The target is a bacterial methyltransferase type 11 domain-containing protein, with the sequence: MSGGKHLEPPPWLYARMARGSLMRLIYRRFIHDLAESLPPGTRLLDVGAGPGYLLGYLGRVRPDLSLWGLDFSHDMIRRARQRAMAPQAAPRWLVADACLLPFPSGVFGQVVATFSFHIWPCPVAGLQELRRVLAPGGRAWVYELCREASCRDLKAFARETGLPYPLVYLGYQTVRRQHALPAAAFAHFLRQAAGSYTYETYETLRPVHHIFWRAELQRV

The starting design is a 65-residue minibinder: MEVGGIKYELKDNEIDFKFDNGQKVTLIFESKKEAKEFLKRLESSKKFDKDTFLDQVDKFYDEKD

The site on the target spans a strand (R92 to V95), a helix face (H74, I77, R78, R81), and a largely hydrophobic patch formed by W68 and the loop from L100 to F108, with R43 alongside. The binder's fourth strand pairs with the target strand, and its second helix covers the patch. All structures and binding effects come from computer models of the complex and are not measurements. Each variant places replacements in the working design, meaning the best binder predicted so far.

The first variant is T26V/I28T/D51E. Binder T26 pairs with the backbone of target V95, I28 rests against target I77, R81 and V95, and D51 grazes target P104. The prediction is a loss for binding, and the starting design stays. V26 and E51 behave like their predecessors, while T28 gains a backbone hydrogen bond to target W93 but gives up the isoleucine's packing, a plausible source of the loss.

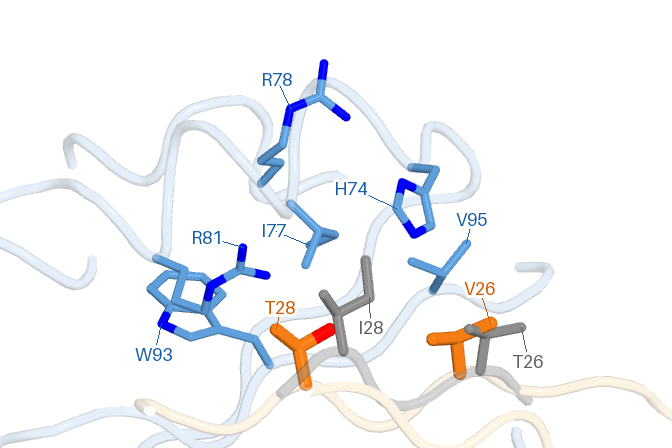
I28T and T26V near target H74, I77, R78, R81, W93 and V95, with old side chains gray, new ones orange and target residues blue. Here and below, any dashes link polar atoms that lie close in one sampled model; the discussion ignores those that don't recur across predictions.

D55E lengthens a second-helix residue that only brushes target R43. With it, the binder is predicted to rank alongside the working design, and it is not kept. E55 finds no lasting partner, suggesting a peripheral position.

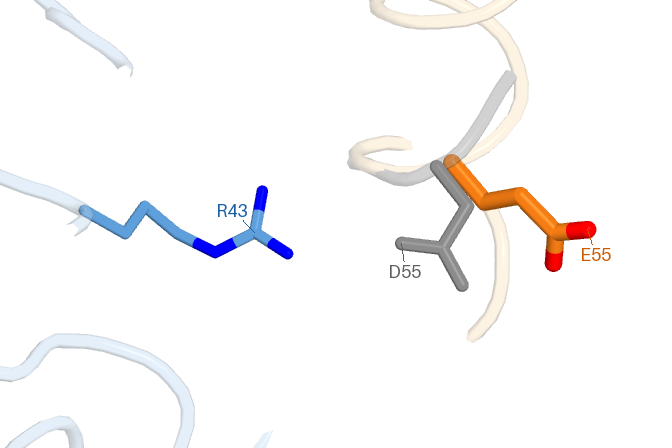
D55E beside target R43.

T26S/L54F alters the strand partner of target V95 and a helix residue lying against target R43, W68, F103 and F108. Bearing these replacements, the binder is predicted to bind more strongly, and both are carried forward. S26 keeps the strand pairing, and both it and binder D16 now hydrogen-bond to target H74. F54 trades target F108 for P104 and V107. The gain could reflect the polar contacts, the ring's broader coverage of the patch, or both.

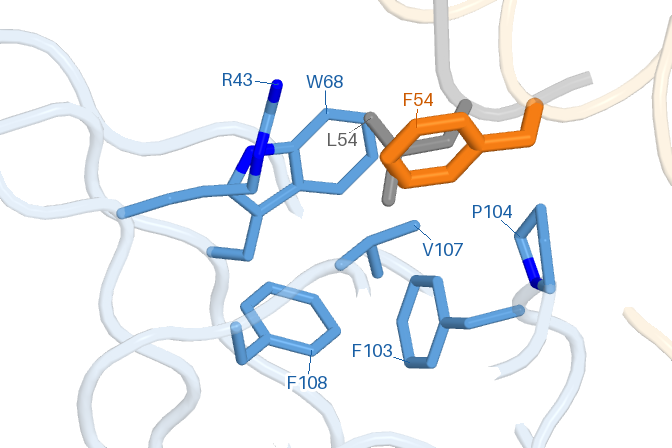
L54F among target R43, W68, F103, P104, V107 and F108.

E34L removes a first-helix charge that at this stage lies at the fringe of target R81. Relative to the working design, it is expected to be neutral for binding, and E34 stays. L34 makes no persistent contact, so little appears to be lost or gained.

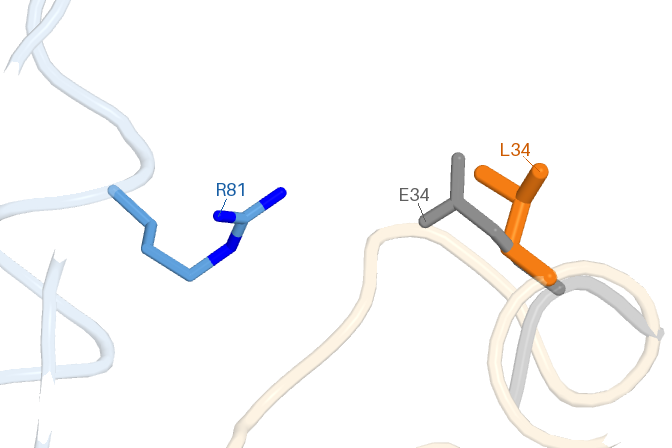
E34L beside target R81.

V57E/D58E/D62E changes the second helix, where V57 and D58 touch target W68, D58 forms salt bridges with target R43 and R92, and D62 also pairs with R92. The computed result is a large loss for binding, and the set is dropped. E57 takes up a bridge to R92, but E58 and E62 lose theirs. Placing a charge where valine met the tryptophan ring may be costly, although no single replacement is isolated.

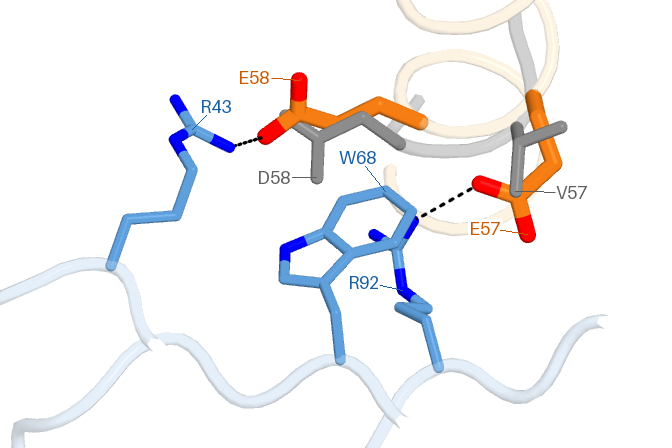
D58E and V57E with target R43, W68 and R92.

In Q23S/V57I/D58L, the outgoing glutamine on the fourth strand hydrogen-bonds to the backbone of target L100 and L101, while V57 and D58 contact target W68 and D58 bridges to the nearby arginines. With this set, the binder is predicted to rank far below the working design. Contact with W68 survives, but S23 loses the hydrogen bonds and L58 cannot form salt bridges. The missing polar interactions probably contribute.

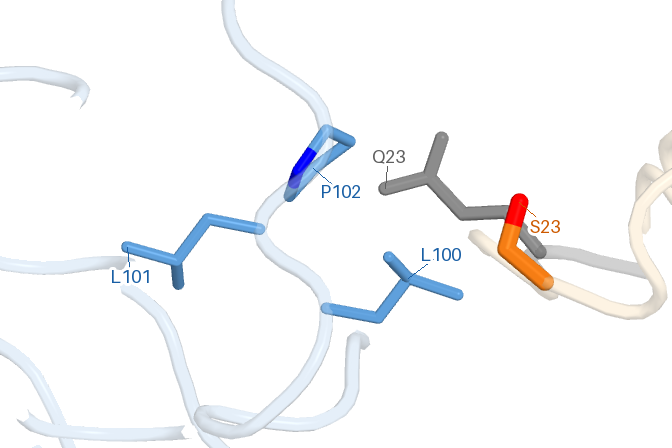
Q23S beside target L100, L101 and P102.

D16S/D58Y replaces the third-strand partner of target H74 and the helix partner of target R43, W68 and R92. Bearing this pair, the binder is expected to bind much less strongly, and neither is kept. S16 scarcely reaches H74, and Y58 lies against target P104 and V107 instead. A new bridge from binder D65 to R92 apparently does not make up for the lost carboxylates.

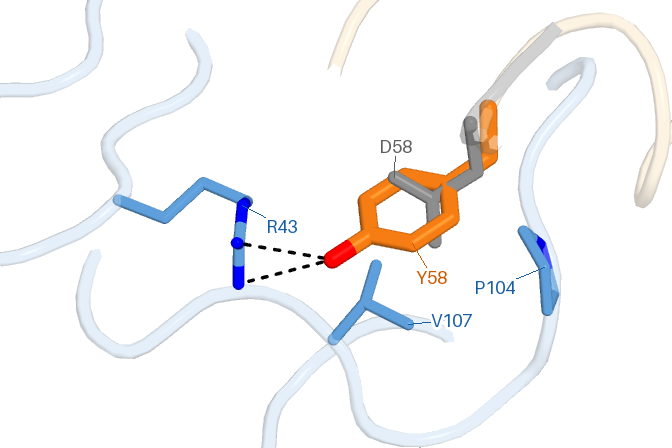
D58Y with target R43, P104 and V107, the old binder laid onto the new pose.

D16A/V57Q again changes the residue bonded to target H74, together with the valine against target W68. It is predicted to be strongly detrimental to binding and is discarded. A16 loses contact, whereas Q57 still meets W68. The missing hydrogen bond or a polar amide against the ring could each be responsible.

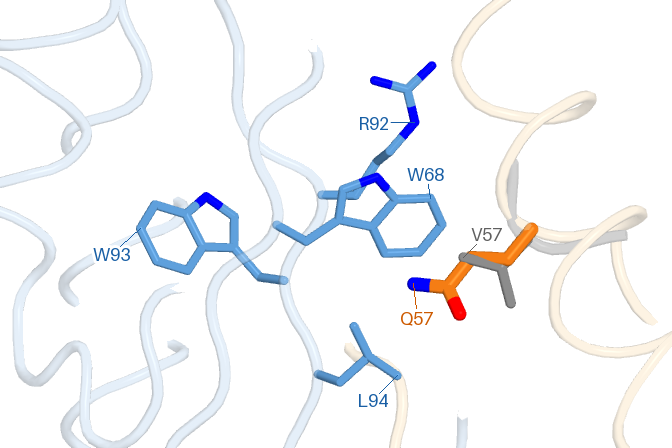
V57Q with target W68, R92, W93 and L94.

I6T lies on the second strand, where the isoleucine has no stable contact with the target. The prediction is a gain for binding, and T6 joins the working design. The threonine does not engage the target either. Elsewhere, binder E34 gains a bridge to target R81 and binder I28 meets target V95, while binder Q23 and Y61 lose hydrogen bonds. These mixed shifts do not clearly explain the gain.

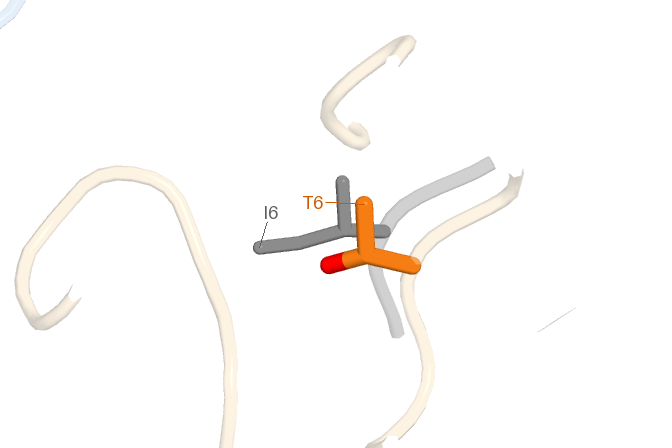
I6T, with no target residue close enough to be drawn.

S26E/Y61E/D65M replaces the serine contacting target H74 and V95, a helix tyrosine against target R92, and the unengaged terminal residue. With these changes, the modelled binder ranks far below the working design. E26 keeps the strand pairing but loses H74, as does binder D16. E61 stays against R92, and M65 reaches target Q88. Glutamate may be too long to take over the serine's role, and removing the tyrosine ring may add to the cost.

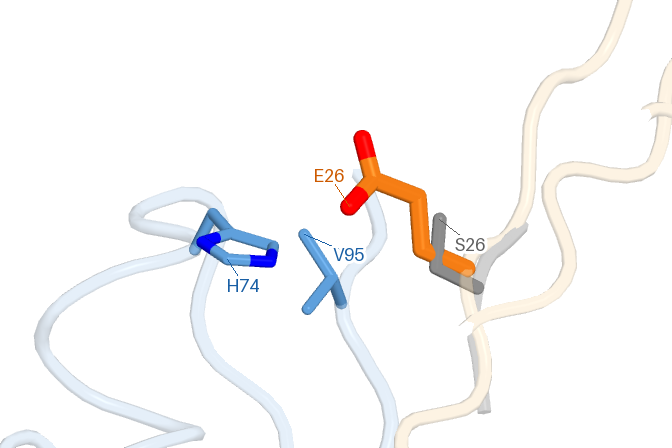
S26E beside target H74 and V95.

Q23W/I28D/F53V involves Q23, bonded to the backbone of target L100; I28, nestled among target I77, R78, R81 and V95; and helix residue F53, against target L94 and P102. Bearing these replacements, the binder is predicted to bind far more weakly, and none is retained. W23 spreads over the target loop without the hydrogen bond, D28 bonds to target H74 but loses its packing, and V53 hardly reaches P102. Reduced nonpolar contact at 28 and 53 is a likely cause.

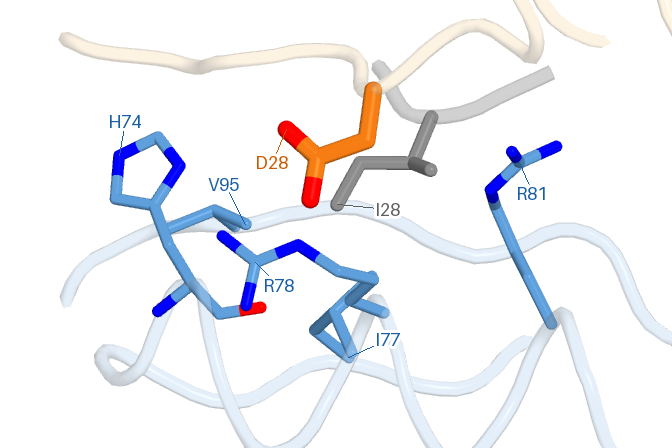
I28D among target H74, I77, R78, R81 and V95.

I28L/F29L/D58E changes the same isoleucine, the adjacent loop residue that skims target R81, and the aspartate bridging target R43 and R92. Relative to the working design, the set is predicted to be beneficial, and all three are carried forward. L28 lies against target I77 and R78 and pairs with the backbone of target W93, while the L29 backbone bonds to R81. E58 keeps only the R43 bridge. Extending the strand pairing while preserving nonpolar contact may outweigh the loss of binder D16's bond to target H74.

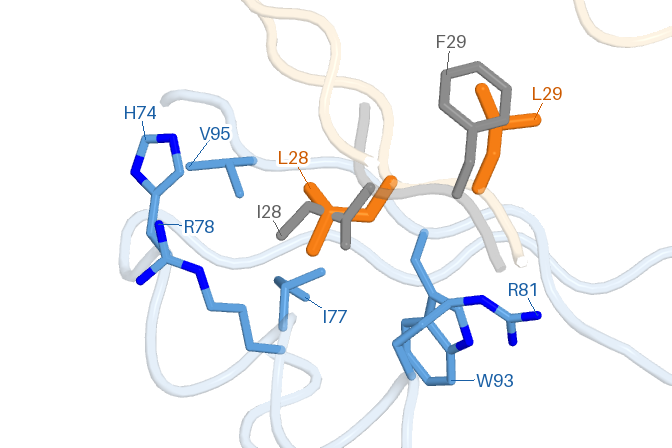
I28L and F29L with target H74, I77, R78, R81, W93 and V95.

In N13A/E14D/E30Q, loop residue N13 brushes target R81, third-strand E14 bridges to target R78, and loop residue E30 bridges to R81. The computed outcome is a gain for binding, and this becomes the working design. A13 and Q30 make only marginal contact, but D14 engages both arginines, and binder D16 regains target H74. The shorter acid may be better placed, though its effect is not separated from the others.

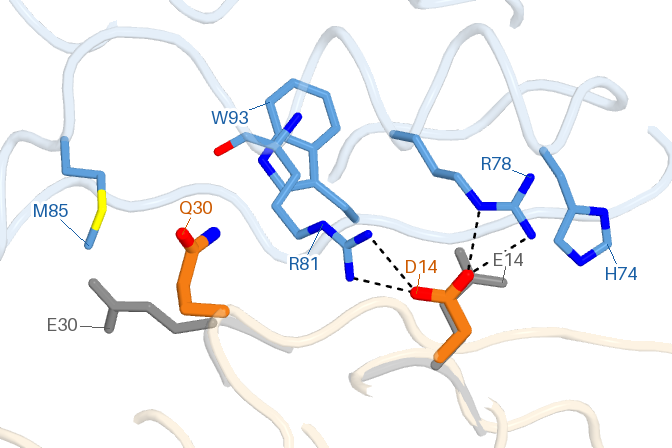
E14D and E30Q with target H74, R78, R81, M85 and W93.

S26D/V57W replaces the serine bonded to target H74 and the valine now touching target W68 and R92. With this pair, the binder is expected to rank far below the working design. D26 stays against H74 without the hydrogen bond, and W57 keeps the valine's neighbors. Binder D14 loses its bridge to target R78, and binder D16 its bond to H74. Extra charge near these acids, or extra bulk on the helix, may disturb the fit.

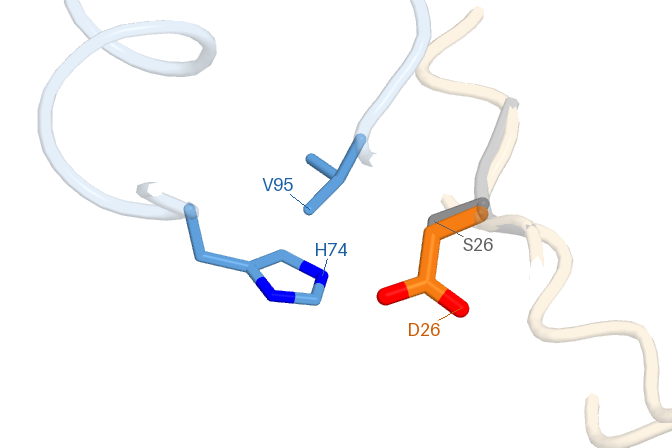
S26D beside target H74 and V95.

K24L/L29V/E58I alters a strand lysine at the edge of target V95 and A96, the leucine whose backbone bonds to target R81, and the glutamate contacting target R43 and W68. Bearing this set, the binder is predicted to bind much less strongly, and it is rejected. The variant cannot be placed reliably on the target, so its contacts are unknown. The result is consistent with the earlier losses in variants lacking an acid at 58.

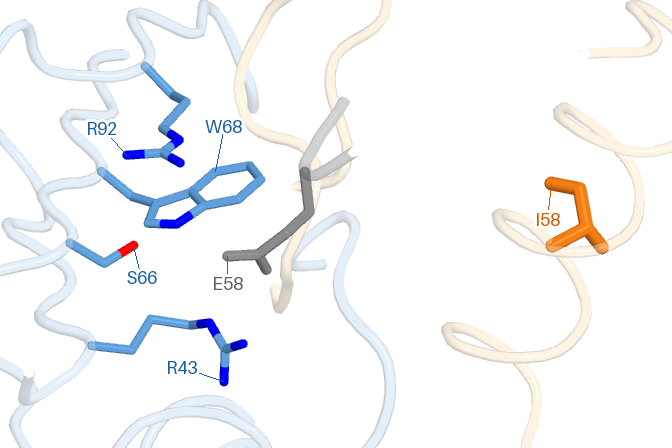
E58I with target R43, S66, W68 and R92, the variant laid onto the earlier design's pose.

L27W/L28Q/F54L changes the strand residue against target L94, its neighbor against the target helix, and the ring covering the hydrophobic patch. It is predicted to be detrimental relative to the working design, which stands. W27 still meets L94, Q28 bonds to the backbone of target R78, and L54 exchanges target P104 for F108. The hydrogen bonds to target H74 disappear, which may contribute along with a polar residue at 28 and a smaller one at 54.

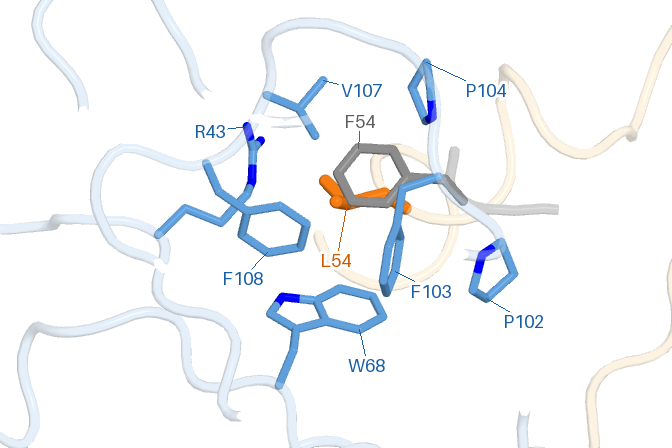
F54L among target R43, W68, P102, F103, P104, V107 and F108.

D16Q/L29Y replaces the aspartate bonded to target H74 and the loop leucine bonded to target R81. The prediction is a loss for binding, so neither is adopted. Y29 preserves the backbone bond, whereas Q16 only grazes H74, making position 16 the more apparent suspect.

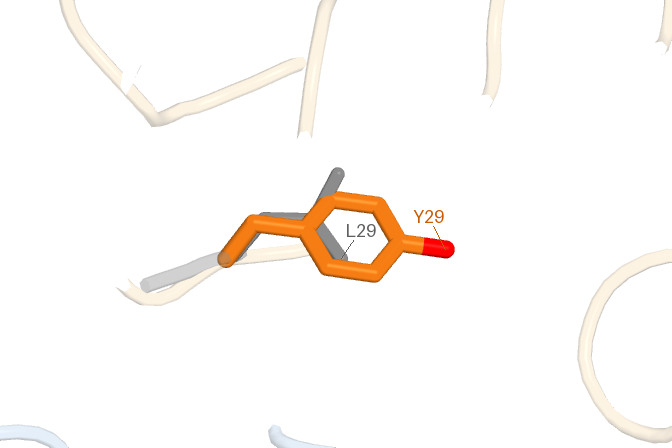
L29Y, with no target residue near enough to be drawn.

D14S/L28P/F54L changes the acid bridging target R78 and R81, the leucine paired with target W93, and the phenylalanine on the hydrophobic patch. With these replacements, the binder is predicted to rank far below the working design. S14 loses contact, P28 touches only R81, and L54 again swaps target P104 for F108. Proline has no backbone amide hydrogen and suits strands poorly, so broken pairing probably compounds the lost salt bridges.

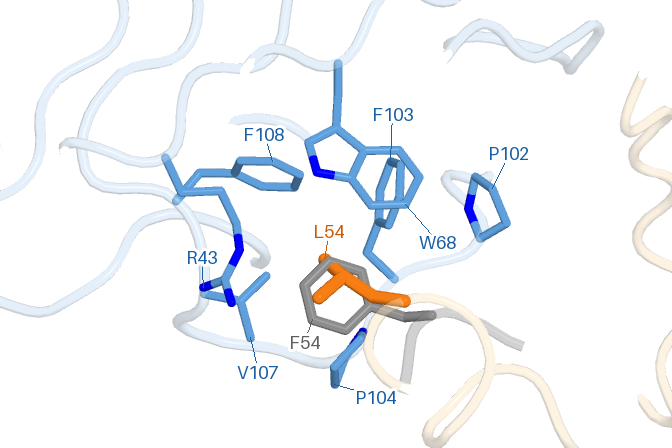
F54L in this variant, with target R43, W68, P102, F103, P104, V107 and F108.

The best design carries I6T/N13A/E14D/T26S/I28L/F29L/E30Q/L54F/D58E. It has a confidently modelled interface and is predicted to bind far better than the starting design. Its sequence is: MEVGGTKYELKDADIDFKFDNGQKVSLLLQSKKEAKEFLKRLESSKKFDKDTFFDQVEKFYDEKD

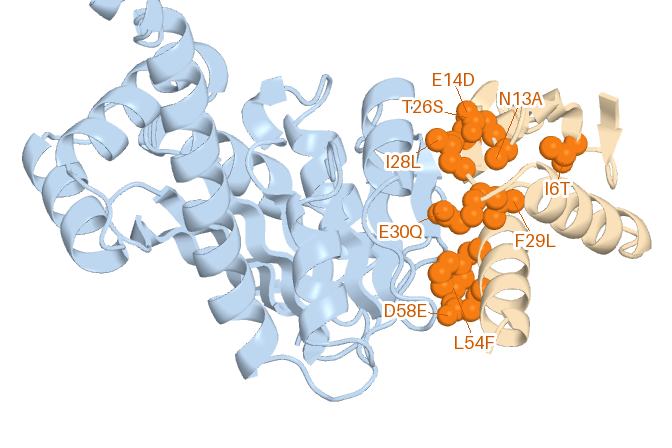
The final complex, with the target pale blue, the binder pale orange and side chains that differ from the start as orange spheres.

The predictions favor a binder strand that pairs with target W93 and V95, with a small hydroxyl at 26 for target H74 and an aliphatic residue, here leucine, at 28 for the target helix. Binder Q23 bonds to the backbone of target L100, while V25, L27 and F53 cover target L94, A96 and P102. On the second helix, the favored residues are an aromatic ring at 54 and a compact valine at 57, both against target W68. Acids border this nonpolar center: binder D14 faces target R78 and R81, D16 faces H74, aspartate or glutamate at 58 faces R43, and D62 joins Y61 at R92. Threonine at binder position 6 is also favored, for reasons the contacts leave unclear.

The predictions disfavor variants that remove the acids at binder positions 14, 16 or 58, add an acid at 26, put a polar residue or proline at 28, or enlarge 57. Because these replacements all came in combinations, the preferences at individual positions remain inferences.